An arginine on a loop of the target, a transcription regulator PadR N-terminal domain-containing protein from Halobacteriales, stands out at the site explored here: all three binding loops (CDRs) of the starting nanobody reach it. The structures and binding effects that follow are all computed, and none has been measured.

Target sequence, possibly a single domain: MAATDQKGNRIKDIEPAVDDGELTRFQWTILYLLAREDGCSEYGLGIKRALEAYYGEEVNHGRLYPNLDQLVEMGYVEKEQLDKRTNLYQLTDEGKDLLRADAARCKRIADGLGGER

Starting nanobody: QVQLQESGGGLVQPGGSLRLSCAASGFSEDTFAMSWVRQAPGEGREWVSDILIDSDYTFYADSVKGRFTIARDNVKNTLYLLMDSLKSDDTAVYYCARIGTDGDDPDYYYYDHWGQGTQVTVSS

Backbone model:
């Protein structure tokens, strides 16, 4: 399957249909950054700082917080309130599996970029 | 009110070390974290490091990781920045700042108090 232009639709044919709950690139990046942390977990402030380093620009609360909550609602991240002022975010098993599936998909696509005949 | 005063800045040669101090009137009230932020001439603010007050967990900007250490002393209500292997790019005014989480949302972080800053100059 080629990842070239489609008629404004999702990439078709060999992949499952993707519903309206598909992650944005920003949300994928949050998952990637969590996966690099010990225990696949990090404080909200730590996630903010990691995103800022990744993008090279400030990441404000109005962008970060709603996206973290969406990842929690989707079941890919678990939010634990450690005290009145501290939330810890951790990848769930589903979040880890999503990352593994994404890596496998990217590998299949990259392998398909082989030699021109 | 929370009042923050930095000290310990100065002129140092490349490769040198310096320790900044930030005297605070109180860490333990509504303080979520303490932070060091620097500003070089003609540039915007650059975040350097945070320390969470309840856990002493730390974060560092990539540009200083491995060279700088943030620490605090609850007895003295003092925040420190230990700077090693200083480079000319570290020249800046260094500010300590308090990070609060006002309201009921612990993920709503903002700087609510700033010190006056201390100048660090690294030149050969």
């Amino acid at each position: 399957m080629a990842a070239t232009d489609q008629k404004g639709n999702r990439i078709k044919d060999i992949e499952p249909a993707v519903d309206d709950g598909e992650l944005t690139r920003f949300q994928w990046t949050i998952l990637y950054l969590l996966a690099r942390e010990d225990g696949c977990s990090e404080y909200g402030l730590g996630i903010k700082r990691a995103l800022e380093a990744y993008y090279g620009e400030e990441v404000n609360h109005g962008r970060l917080y709603p996206n973290l909550d969406q990842l929690v609602e989707m079941g890919y991240v678990e939010k634990e309130q450690l005290d009145k002022r501290t939330n810890l975010y951790q990848l769930t098993d589903e979040g880890k599996d999503l990352l593994r599936a994404d890596a496998a998909r990217c590998k299949r696509i990259a392998d398909g970029l082989g030699g021109e005949r | 009110q929370v009042q923050l005063q930095e000290s310990g800045g100065g002129l140092v040669q490349p490769g040198g070390s310096l320790r900044l101090s930030c005297a605070a009137s109180g860490f333990s009230e509504d303080t979520f974290a303490m932070s060091w932020v620097r500003q070089a001439p003609g540039e915007g603010r650059e975040w350097v490091s945070d320390i969470l007050i309840d856990s002493d967990y730390t974060f560092y900007a990539d540009s200083v990781k491995g060279r700088f250490t943030i620490a605090r002393d609850n007895v003295k209500n003092t925040l420190y920045l230990l700077m090693d292997s200083l480079k000319s790019d570290d020249t800046a005014v260094y500010y300590c700042a308090r990070i609060g989480t006002d309201g009921d949302d612990p993920d709503y972080y903002y700087y609510d108090h700033w010190g006056q800053g201390t100048q660090v100059t690294v030149s050969s």

Numbering runs sequentially along each chain, not by an antibody scheme, and every swap is in the nanobody. The target's arginine is Arg85, beside Asp83, Lys84 and Thr86. The target also presents Tyr43, Asn87 and Tyr89 on strands, and Leu45, Arg49, His61 and Tyr65 on helices. Each mutant is compared with the current lead, initially the starting nanobody.

What follows from swapping glutamate 29 to tyrosine, proline 106 to tyrosine and tyrosine 108 to methionine?

Prediction: A large predicted loss. In the lead, Glu29 of CDR1 hydrogen-bonds through its backbone to target Arg85, while Pro106 and Tyr108 of CDR3 rest against target Arg85 and His61, respectively. The mutant cannot be placed reliably. Replacing the rigid proline may disturb CDR3, but no single swap can be blamed.

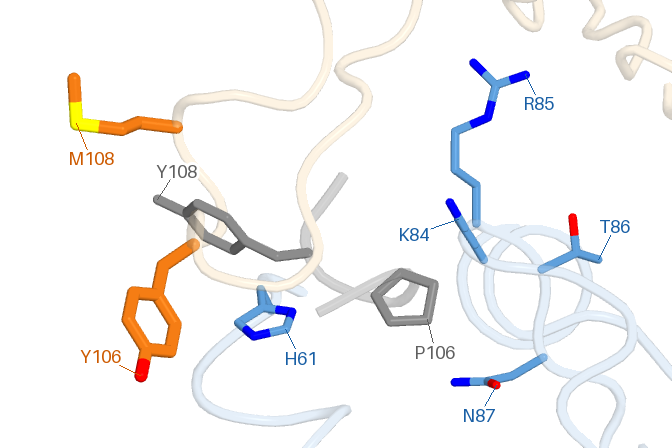
Proline 106 to tyrosine and tyrosine 108 to methionine, overlaid on the earlier pose, with old side chains gray, new ones orange and target residues, including His61 and Arg85, blue. Throughout, dashed lines are the polar contacts of just the one model drawn; the description keeps to bonds found in a majority of the models.

How do tyrosine 57 to valine, threonine 101 to serine and tyrosine 108 to phenylalanine fare together?

Prediction: Predicted binding is about the same, and the lead stays. Val57 in CDR2 still meets target Tyr43, Phe108 still meets target His61, and position 101 in CDR3 only grazes target Arg85 either way. Neither tyrosine hydroxyl appears essential.

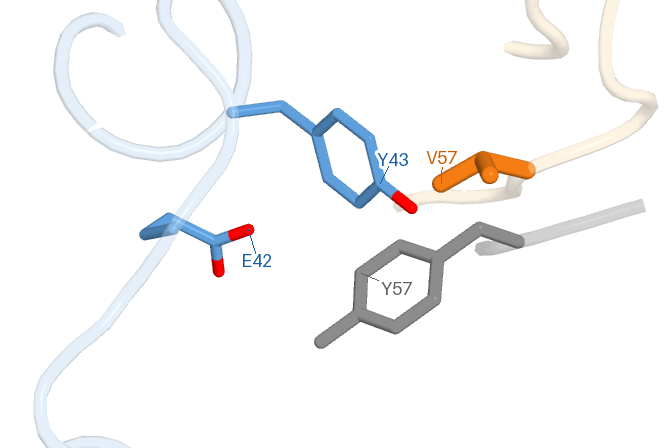
Tyrosine 57 to valine, beside target Glu42 and Tyr43.

What about aspartate 30 to serine, phenylalanine 59 to leucine and tyrosine 108 to isoleucine?

Prediction: Computed affinity hardly moves, so these swaps are left behind. Position 30 in CDR1 loses its backbone hydrogen bond to target Arg85. Leu59 in CDR2 keeps target Leu45 and Gly46 but gives up Glu42 and Tyr43, while Ile108 stays against target His61. New contacts may compensate, including a hydrogen bond from nanobody Tyr57 to target Glu42 and a salt bridge from nanobody Asp107 to target Lys79.

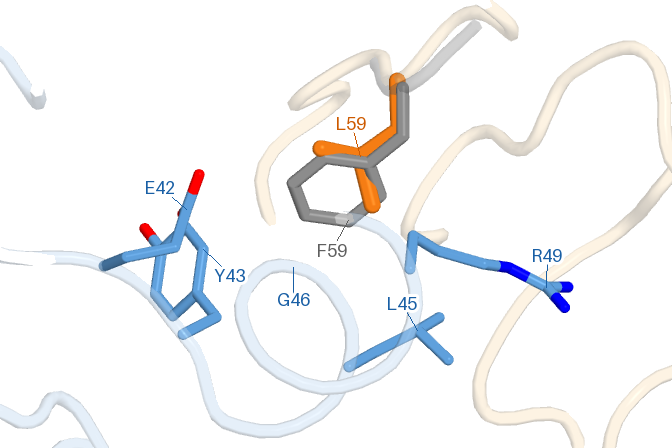
Phenylalanine 59 to leucine, near target Glu42, Tyr43, Leu45 and Gly46.

What happens with phenylalanine 59 to valine, tyrosine 109 to asparagine and tyrosine 111 to aspartate?

Prediction: Predicted binding is far weaker. The lead's Phe59 and CDR3 Tyr109 cover the patch around target Leu45, and its Tyr111 hydrogen-bonds to target Arg49. No dependable pose emerges for the mutant. Removing two rings from one nonpolar patch is a plausible cause, though the swaps are not separated.

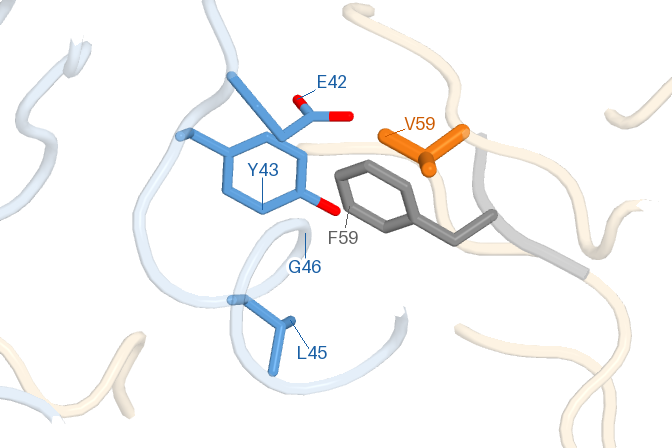
Phenylalanine 59 to valine, with target Glu42, Tyr43, Leu45 and Gly46.

What is the effect of phenylalanine 32 to methionine, leucine 52 to valine and serine 55 to methionine?

Prediction: The combination is computed to be unfavorable. In the lead, Phe32 of CDR1 lies against target Leu45 and Arg85, and in CDR2, Leu52 presses on target Tyr43 while Ser55 just brushes it. The mutant's placement is uncertain, so its contacts cannot explain the loss.

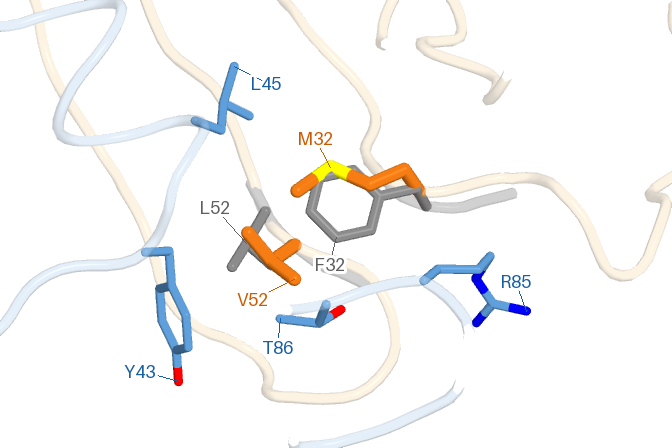
Phenylalanine 32 to methionine and leucine 52 to valine, near target Tyr43, Leu45 and Arg85.

How does a mutant with glutamate 29 to aspartate, phenylalanine 32 to alanine and aspartate 105 to histidine compare?

Prediction: Predicted affinity is higher, and all three swaps enter the current lead. Asp29 keeps the backbone hydrogen bond to target Arg85, Ala32 gives up the ring's packing, and His105 in CDR3 loses the aspartate's contacts with target His61 and Tyr65. Elsewhere, nanobody Tyr108 gains target Tyr65, nanobody Asp54 settles against target Asp83, and nanobody Tyr109 moves its hydrogen bond from the backbone of target Leu45 to that of Arg85. The loops may fit better overall, but the contacts single out no cause.

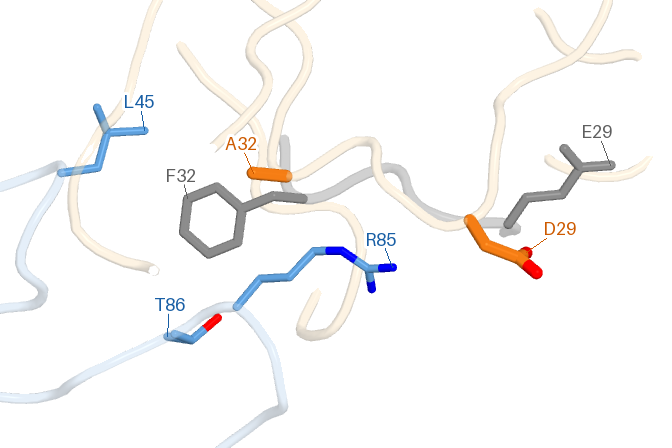
Phenylalanine 32 to alanine and glutamate 29 to aspartate, near target Leu45, Arg85 and Thr86.

What does tyrosine 108 to leucine do alone?

Prediction: It is computed to be neutral, and the lead keeps tyrosine. Leu108 holds on to target His61 but not Tyr65, suggesting that the second contact is dispensable.

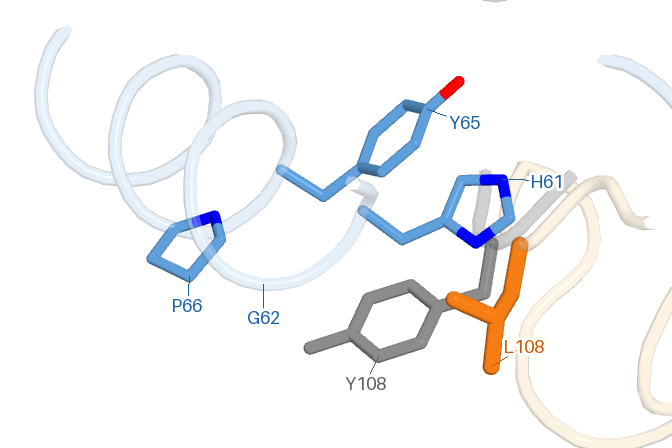
Tyrosine 108 to leucine, beside target His61 and Tyr65.

What comes of serine 55 to asparagine?

Prediction: A predicted gain, and Asn55 joins the current lead. Ser55 has no stable contact in the preceding lead, whereas asparagine hydrogen-bonds to target Tyr43. Its longer side chain, tipped with an amide, probably spans a gap that serine cannot.

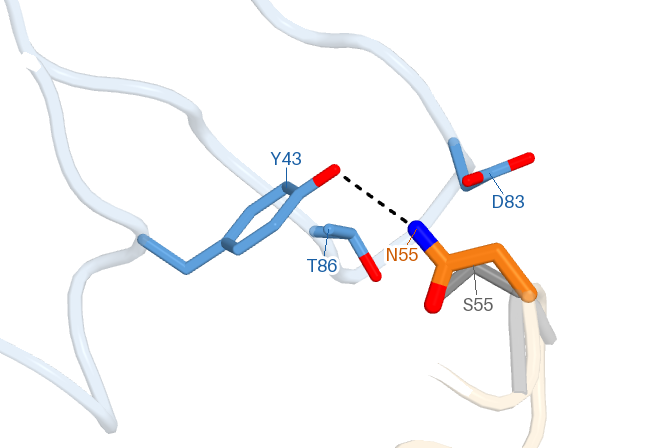
Serine 55 to asparagine, near target Tyr43, Asp83 and Thr86.

How does tyrosine 111 to threonine turn out?

Prediction: Predicted binding is essentially unchanged, and the swap is not kept. Thr111 loses the hydrogen bond to target Arg49. That bond seems to add little, perhaps because nanobody Trp47 and Asp50 already engage the arginine.

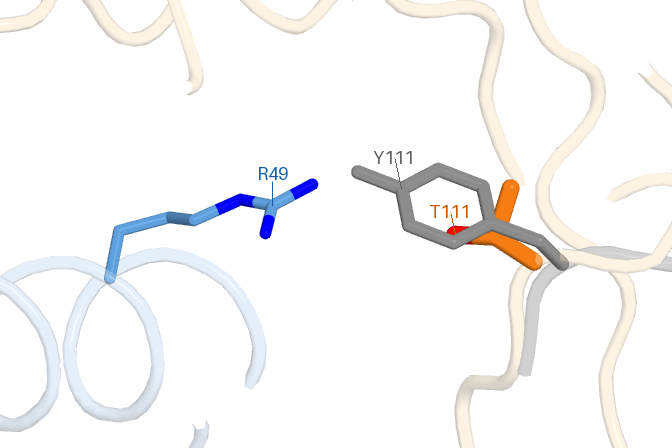
Tyrosine 111 to threonine, with target Arg49.

What results from aspartate 54 to serine?

Prediction: The swap is computed to be favorable and is carried forward. Asp54 in CDR2 hydrogen-bonds to target Thr86 but puts a negative charge beside target Asp83. Neutral serine hydrogen-bonds to both, so repulsion apparently gives way to attraction. Nanobody Asp29 and Ile53 also gain packing against target Lys84 and Arg85, respectively.

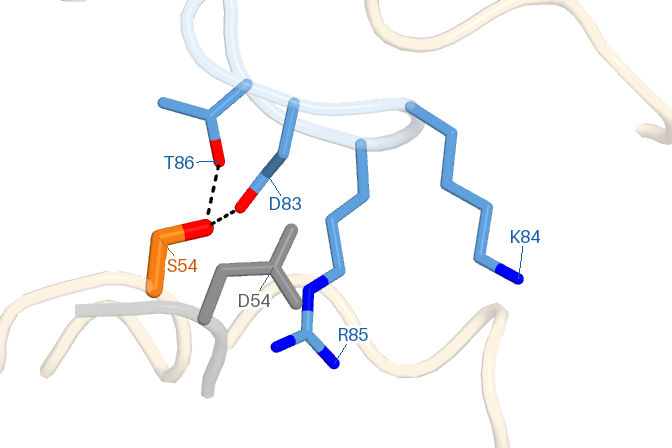
Aspartate 54 to serine, beside target Asp83, Lys84, Arg85 and Thr86.

What about leucine 52 to aspartate?

Prediction: Predicted affinity is much lower. The lead's Leu52 sits against target Tyr43 and Leu45, and the mutant has no trustworthy pose. Burying a charge against these largely nonpolar side chains would probably strip it of water with little in return.

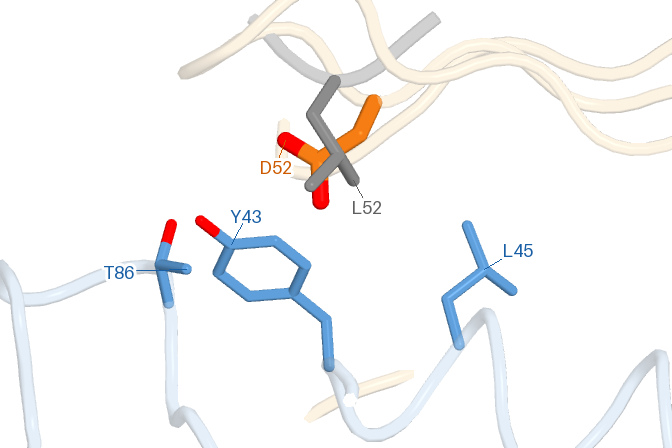
Leucine 52 to aspartate, near target Tyr43, Leu45 and Thr86.

How do aspartate 29 to glutamate, isoleucine 53 to leucine and serine 54 to aspartate act together?

Prediction: They bring a predicted loss. Glu29 trades a salt bridge with target Lys84 for a backbone hydrogen bond to target Arg85, Leu53 loses the isoleucine's contact with that arginine, and Asp54 again faces target Asp83. Renewed repulsion fits the earlier single swap at 54, though the other two may contribute.

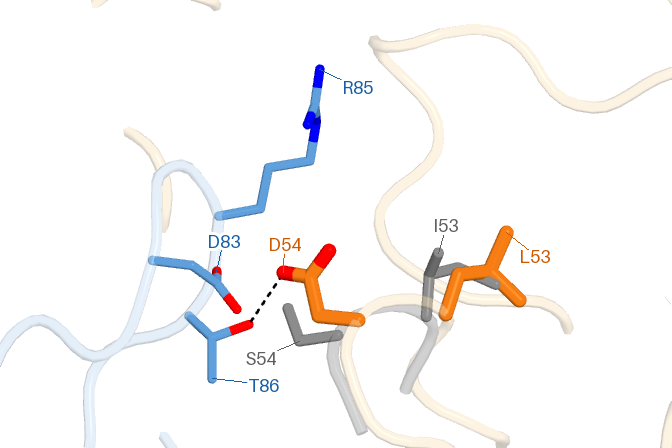
Serine 54 to aspartate and isoleucine 53 to leucine, near target Asp83, Arg85 and Thr86.

What follows from serine 54 to aspartate, tyrosine 111 to proline and aspartate 112 to glutamate?

Prediction: Predicted binding is weaker, and the lead stands. Asp54 forms a salt bridge with target Arg85 here, yet remains close to the like charge of target Asp83. In CDR3, Pro111 drops the hydrogen bond to target Arg49, which position 112, previously out of contact, now just skims. Repulsion may again matter, as may proline's constraint on the backbone.

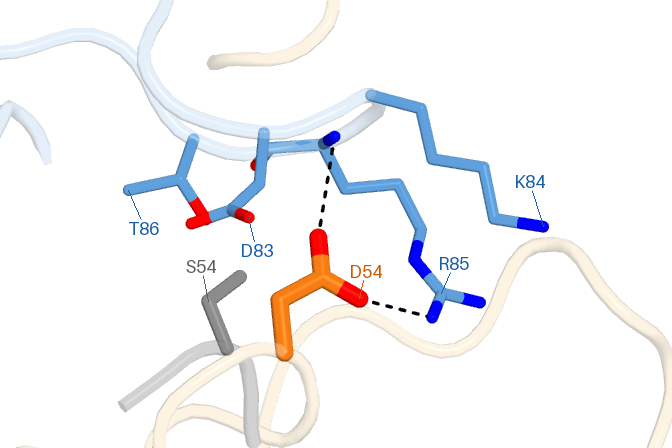
Serine 54 to aspartate, with target Asp83, Lys84, Arg85 and Thr86.

What does leucine 52 to tryptophan do?

Prediction: It is computed to be strongly unfavorable. Trp52 still touches target Tyr43 and Leu45, but nanobody Asp29 loses its salt bridge with target Lys84, and nanobody Thr31 its backbone hydrogen bond to target Arg85. Although other hydrogen bonds to that arginine appear, the bulky ring probably shifts the fit against the target loop.

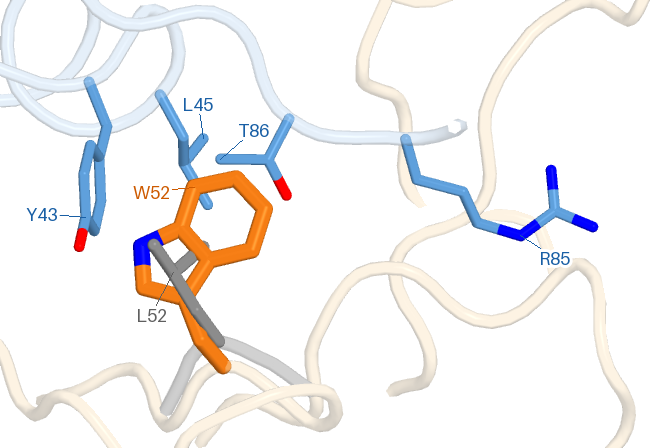
Leucine 52 to tryptophan, near target Tyr43, Leu45 and Arg85.

How does aspartate 29 to glutamate fare by itself?

Prediction: Computed affinity stays about level, and the lead retains aspartate. Glu29 loses the salt bridge and only grazes target Lys84 and Arg85. The bridge therefore seems optional, and its loss alone is unlikely to explain the tryptophan result.

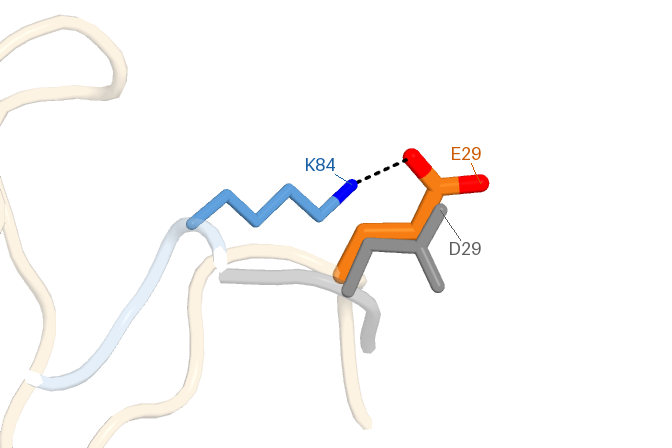
Aspartate 29 to glutamate, beside target Lys84.

What happens with tyrosine 108 to tryptophan?

Prediction: There is no clear change in predicted binding, so tyrosine stays. Trp108 lies against target His61 and Tyr65 as tyrosine does, suggesting room for a larger ring. Nanobody Ile53 loses its contact with target Arg85 at no evident cost.

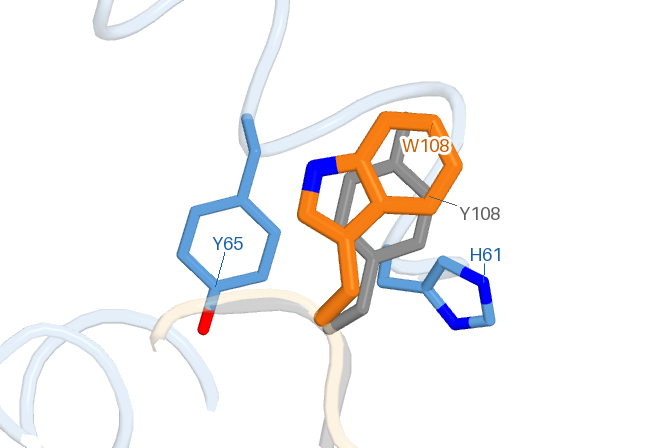
Tyrosine 108 to tryptophan, with target His61 and Tyr65.

The best design overall carries glutamate 29 to aspartate, phenylalanine 32 to alanine, aspartate 54 to serine, serine 55 to asparagine and aspartate 105 to histidine. Its predicted binding is far stronger than the starting nanobody's, and its interface is modelled with confidence.

Final nanobody: QVQLQESGGGLVQPGGSLRLSCAASGFSDDTAAMSWVRQAPGEGREWVSDILISNDYTFYADSVKGRFTIARDNVKNTLYLLMDSLKSDDTAVYYCARIGTDGDHPDYYYYDHWGQGTQVTVSS

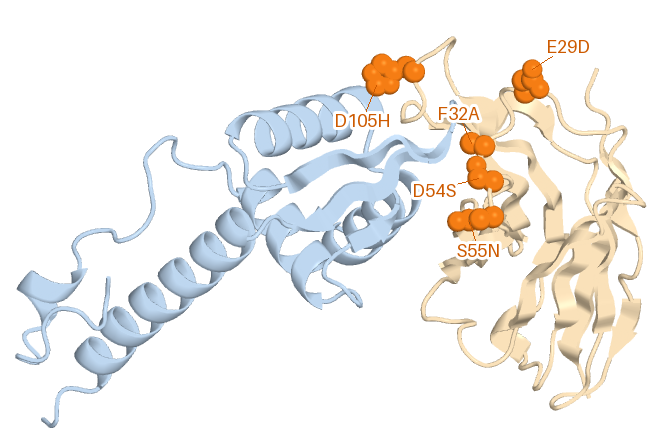
The whole final complex, with the target pale blue, the nanobody pale orange and the side chains that differ from the start as orange spheres.

Against this target, the predictions speak most clearly about CDR2. They favor a medium-sized nonpolar leucine at 52 against target Tyr43 and Leu45, a neutral serine at 54 to hydrogen-bond with target Asp83 and Thr86, and an asparagine at 55 to reach target Tyr43. The nanobody's Asp29, Ala32 and His105 are favored as a set.

Combined swaps suggest keeping target Leu45 covered, with phenylalanine or leucine at nanobody position 59 and tyrosine at 109. The modelled interface also includes nanobody Thr31 and Pro106 at target Arg85, nanobody Trp47 and Asp50 at target Arg49, and nanobody Asp107 hydrogen-bonding to target Asn87 and Tyr89, although none is tested alone. Nanobody position 108 accepts several aromatic or aliphatic side chains, and 111 tolerates threonine.

The predictions argue against aspartate or a bulky ring at nanobody position 52, a negative charge at 54 beside target Asp83, and removing the rings at 59, 109 and 111 together.